The target was an SRPBCC family protein from a Candidatus Bathyarchaeota archaeon, and the starting design was a 78-residue minibinder that lay against it mainly through its first helix and third strand. All structures and binding effects described here came from calculation rather than experiment.

Target sequence: MASQELSHVGKVSFAGAHATLTFQRRLPHPPEAIWEAITDPKQLTKWYMMRASVDRRAGGSIEFSGGPGDFHVKGRILRWDPPFVLEYEWKISPRPGMPAGEDAVVRWELIKDGTETVLTLTHRNVTRATAIGVAPATHVLLDRLTALLDGRPMPDMKKRFSEVQGKYPALPKE

Starting design: MEEDDDVYLFSRKIDGKEAKFWVRLNKKDKIVDFAQKFDGGWNPFPVALLYTEEELKEIVKAAIEDGELEYKDYFLKQ

The binder's first helix, from Pro44 to Leu50, met a largely hydrophobic surface that included target Met49, Phe71, Trp90 and Phe161. On the binder's third strand, Asp33 formed a salt bridge with target Arg95, Phe34 rested against target Pro68 and Phe71, and Phe38 reached the helix carrying target Gly133. Binder Glu55, in the second helix, paired with target Lys158.

The first round tested D39E, which was predicted to be harmless but no improvement. In its binder loop, Asp39 had touched target Ala170 and Leu171 and hydrogen bonded to the Leu171 backbone. The longer glutamate kept only the Ala170 contact, though new packing elsewhere may have compensated. Aspartate was retained.

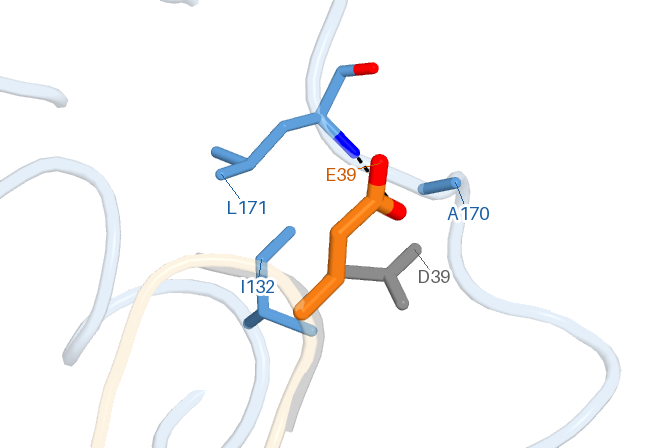
D39E beside target Ile132, Ala170 and Leu171, with the old side chain gray, the new one orange and target residues blue. These views use one predicted model apiece and draw its polar contacts as dashes; the description keeps to bonds found in a majority of the models.

D33P, in the third strand, was computed to be highly unfavorable. Besides pairing with target Arg95, binder Asp33 had contacted target Pro96 and hydrogen bonded to the Gly97 backbone, whereas the mutant could not be placed reliably. Proline lacks both a charge and a backbone NH, so it may have disrupted the strand as well as the salt bridge.

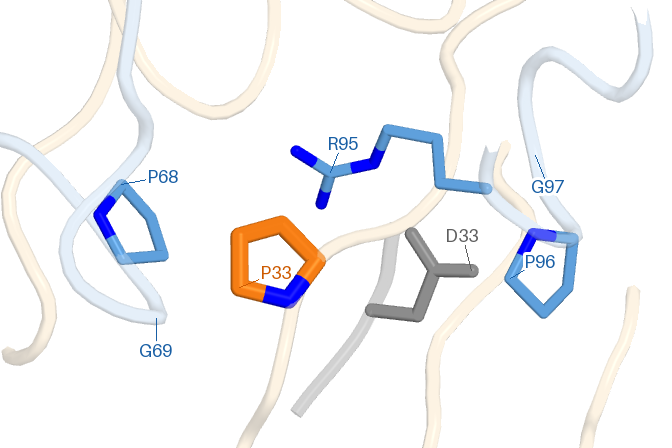
D33P laid onto the earlier design's pose, near target Pro68, Arg95, Pro96 and Gly97.

In round three, L50M was predicted to be helpful and became the best design so far. At the end of the binder's first helix, methionine preserved leucine's packing against target Lys158 and Phe161 and its backbone hydrogen bond to Lys158, while the contact with target Met157 passed to binder Leu49. A flexible, unbranched side chain may have fitted more easily, although the contacts showed no obvious gain.

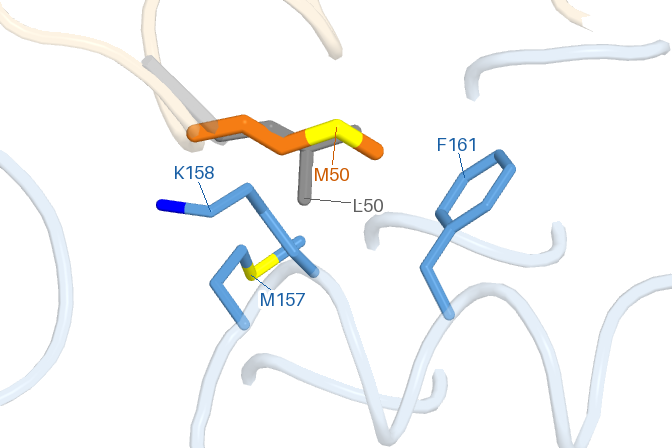
L50M with target Met157, Lys158 and Phe161.

On this new background, F45I/P46E/A48L changed the first helix and was computed to be unfavorable. Binder Ile45 kept target Phe71 and Trp90 but exchanged Ala137 for Val134, Glu46 kept proline's partners, and Leu48 reached target Gly66 as well as Phe71. The pose shifted, and binder Phe34 and Phe38 lost target Phe71 and Phe161, respectively. No single mutation could be blamed.

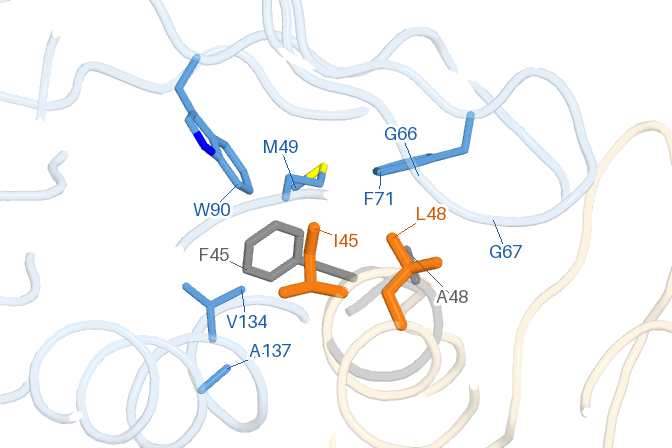
F45I and A48L among target Met49, Gly66, Phe71, Trp90, Val134 and Ala137.

Round five introduced F38Y, which was predicted to be harmful. At this third-strand position, phenylalanine had touched target Gly133 and Phe161, but tyrosine held only Phe161, and neighboring binder Asp39 lost its hydrogen bond to target Leu171. The added hydroxyl may have been awkward to accommodate so close to the target's helix.

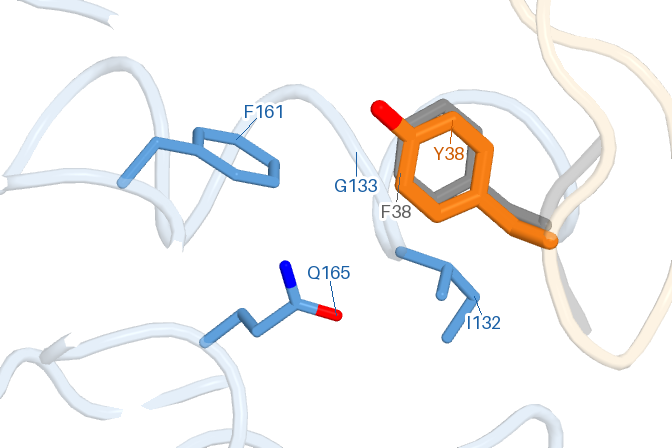
F38Y with target Ile132, Gly133, Phe161 and Gln165.

The combination D33Y/F34T/L49F was computed to be strongly unfavorable, and no dependable binding arrangement emerged. It removed the charge facing target Arg95 and the ring resting on target Pro68 and Phe71, and it enlarged the helix residue lying against target Met49, Leu141 and Met157. Any of these could have contributed.

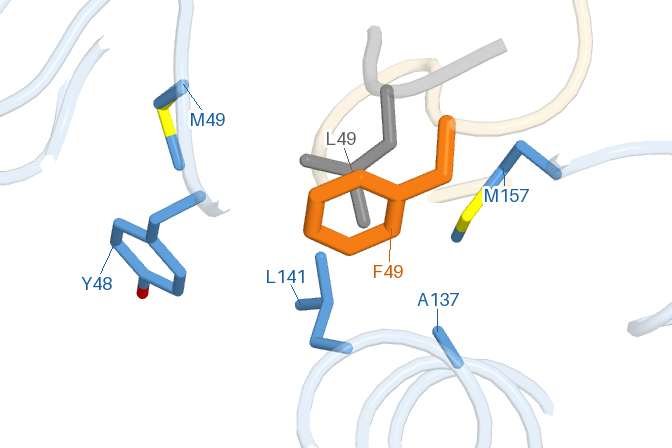
L49F near target Tyr48, Met49, Ala137, Leu141 and Met157.

M50E followed in round seven and was predicted to be very harmful. Binder Glu50 gained a salt bridge to target Lys158, but lost methionine's backbone hydrogen bond to it and the packing against target Phe161. It also brought a negative charge near target Asp156. The ion pair apparently could not repay these costs at a site suited to leucine or methionine.

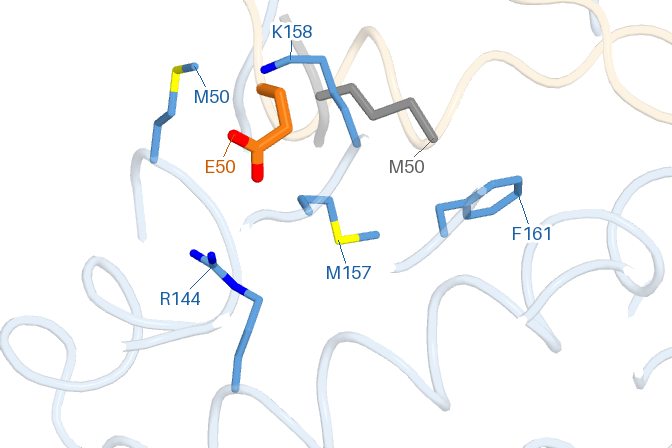
M50E with the target's Met50, Arg144, Met157, Lys158 and Phe161.

For A48K, the computed effect was severely unfavorable. Binder Ala48, in the first helix, had sat against target Phe71, and with lysine the model found no convincing way to seat the binder. A long, charged side chain probably had too little room or access to water there.

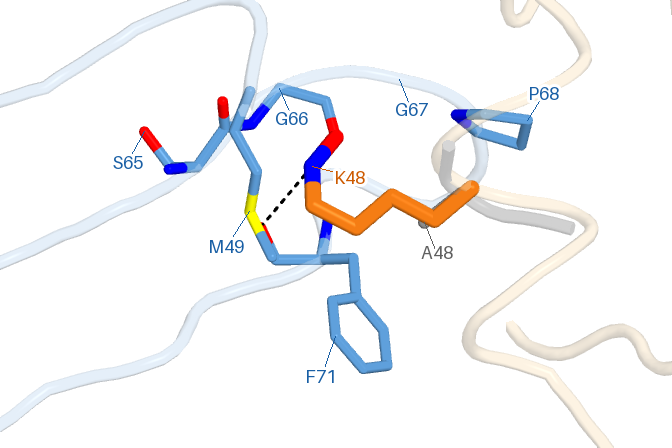
A48K near target Met49, Gly66, Gly67, Pro68 and Phe71.

Round nine combined V32M/F38I/P46H, which was predicted to be helpful and became the best design so far. In the third strand, binder Val32 had lacked a stable partner, whereas Met32 made a backbone-to-backbone hydrogen bond with target Asp70. Binder Ile38 kept target Gly133 and traded Phe161 for Ile132, while His46 in the helix kept Phe161 and released Gly133. Binder Trp22 also engaged target Arg95 and Pro96. The strands may have settled better against the target's loops, but the benefit could be assigned only to the set.

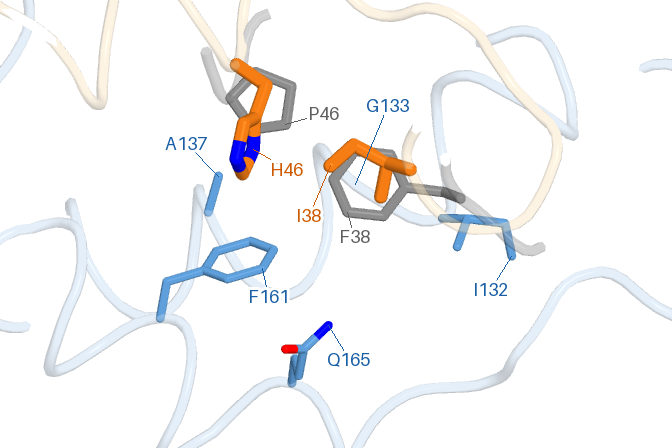
F38I and P46H with target Ile132, Gly133, Ala137, Phe161 and Gln165.

With those mutations in place, E53Q was computed to be neutral and was not kept. Glutamine in the binder's second helix lay against target Gly67 and Pro68 just as glutamate had, suggesting that this contact did not need a charge.

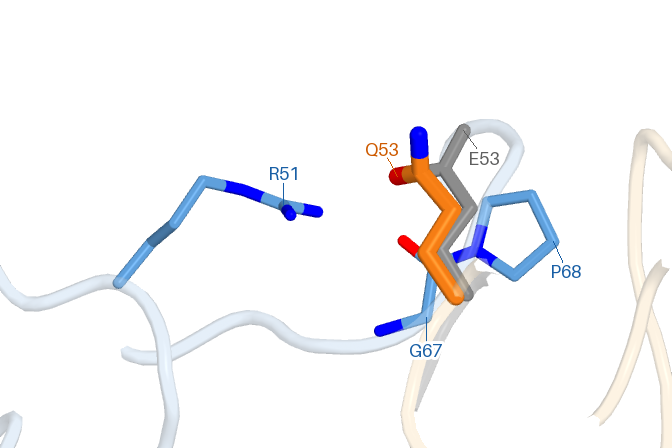
E53Q with target Arg51, Gly67 and Pro68.

The eleventh round tried E68D, predicted to be harmless, and left the best design so far unchanged. Neither acid at this binder loop position made a lasting contact with the target, so shortening the side chain plausibly mattered little.

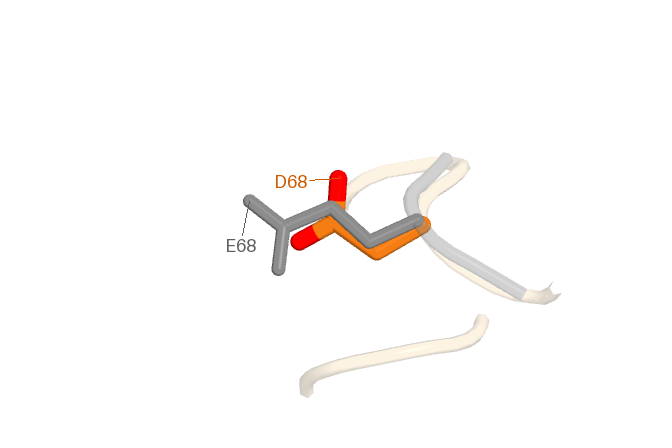
E68D on the binder, with no target residue close enough to be drawn.

H46A/E53Q/Y74K was computed to be unfavorable. Alanine gave up the contact between binder His46 and target Phe161, and Gln53 again kept glutamate's partners. In a binder loop, Lys74 only grazed target Pro96, where tyrosine had had no consistent partner. Since E53Q alone had been neutral, suspicion fell on the other two mutations, perhaps especially the lost helix packing.

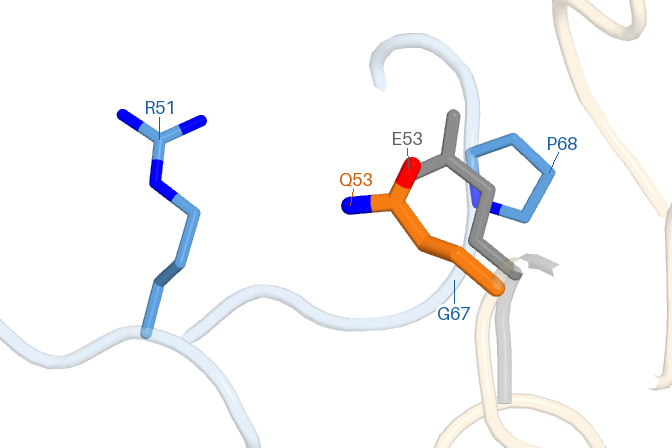
E53Q from this combination, near target Arg51, Gly67 and Pro68.

In round thirteen, R24S/M32H/A48E was predicted to be extremely harmful, leaving the binder's position uncertain. Serine removed the salt bridge from Arg24, in the binder's second strand, to target Asp70, and histidine replaced the residue whose backbone bonded to that same aspartate. Glutamate put a charge where binder Ala48 had nestled among target Met49, Gly66 and Phe71. That echoed A48K, although the three effects could not be separated.

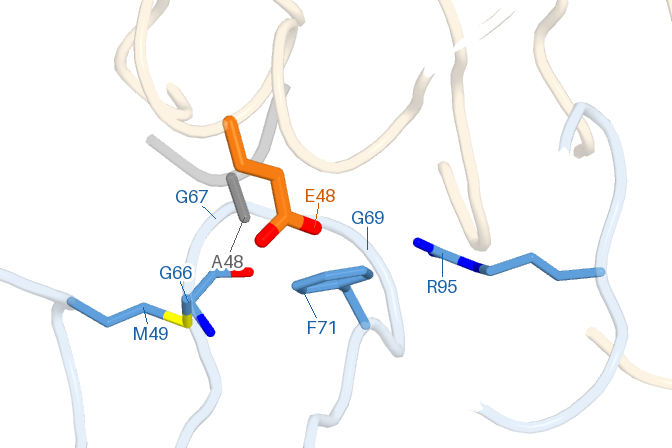
A48E near target Met49, Gly66, Gly67, Phe71 and Arg95.

The single mutation F45L was computed to be unfavorable by a wide margin. From the first helix, binder Phe45 had reached target Tyr48, Met49, Phe71, Val73, Trp90 and Val134. Leucine kept Phe71, Trp90 and Val134 but lost the rest, and binder Trp22 let go of target Arg95 and Pro96. A smaller aliphatic side chain probably underfilled this aromatic-lined pocket, as isoleucine may have done earlier.

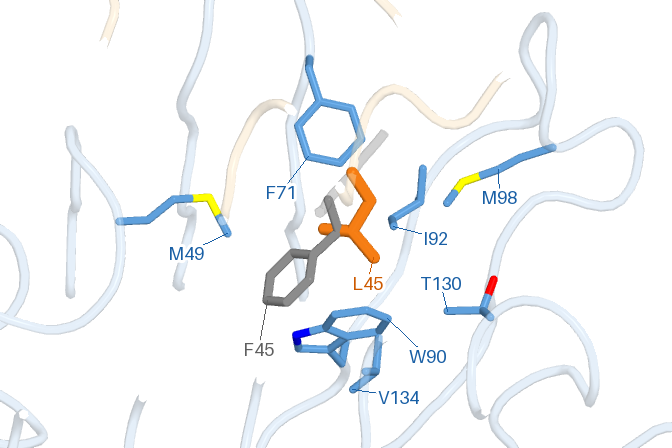
F45L among target Met49, Phe71, Trp90, Ile92, Met98 and Val134.

Round fifteen returned to the third strand with D33S, which was predicted to be harmful. Serine hydrogen bonded to target Asp70 and Arg95 but could not reproduce aspartate's salt bridge with the arginine. The charge therefore seemed to matter, consistent with the proline and tyrosine variants, which also lacked it.

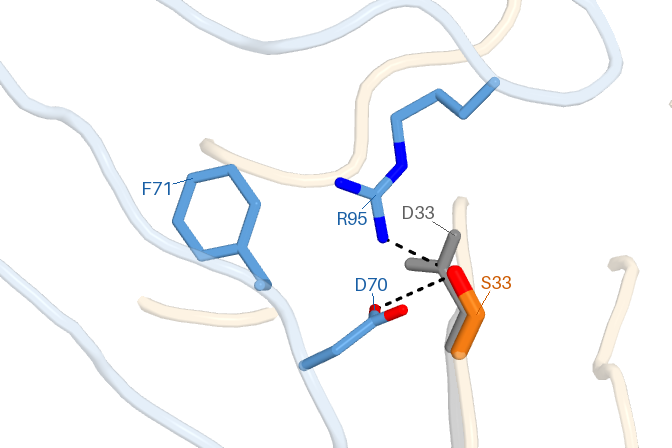
D33S with target Asp70, Phe71 and Arg95.

The computed effect of P44Q was markedly unfavorable. At the start of the binder's first helix, proline had fitted against target Phe71, Arg95 and Met98. Glutamine kept Phe71 and hydrogen bonded to the target's Pro96 backbone, but lost the other partners, and the backbone bond between binder Met32 and target Asp70 disappeared. Proline's compact ring likely both filled this niche and steadied the helix.

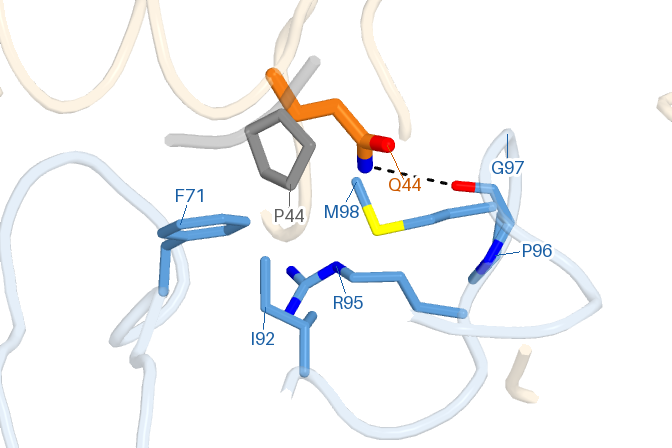
P44Q with target Phe71, Ile92, Arg95, Pro96, Gly97 and Met98.

The best design overall was the one from round nine, carrying V32M/F38I/P46H/L50M. It was predicted to bind far better than the starting design, and its modelled interface was well defined.

Final design: MEEDDDVYLFSRKIDGKEAKFWVRLNKKDKIMDFAQKIDGGWNPFHVALMYTEEELKEIVKAAIEDGELEYKDYFLKQ

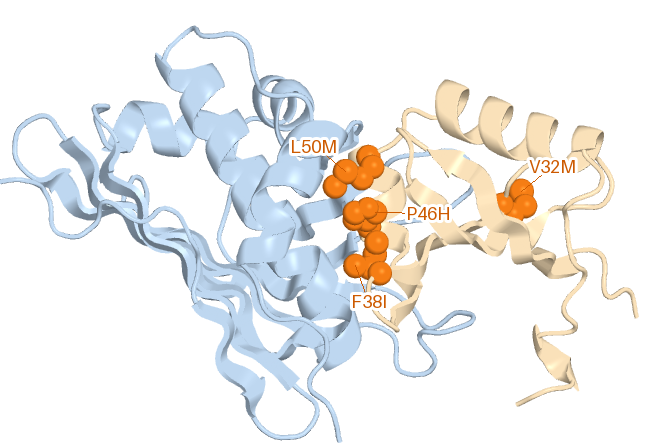
The final complex, with the target pale blue, the binder pale orange and side chains that differ from the start as orange spheres.

For this target, the predictions favored a closely fitted, mostly hydrophobic binder helix: proline at position 44, phenylalanine at 45 in the pocket by target Phe71 and Trp90, a small alanine at 48, and methionine at 50 against target Lys158 and Phe161. Beside the helix, they favored aspartate at binder position 33, paired with target Arg95. Met32, Ile38 and His46 were supported only as a group, while binder Arg24, Phe34 and Leu49 made contacts whose individual worth was never isolated. Binder positions 39, 53 and 68 tolerated conservative changes.

The predictions argued against a charge at binder position 48 or 50, a smaller side chain at 45, tyrosine at 38, glutamine at 44, and loss of the acid at 33. New salt bridges and hydrogen bonds did not make up for lost hydrophobic fit within the helix.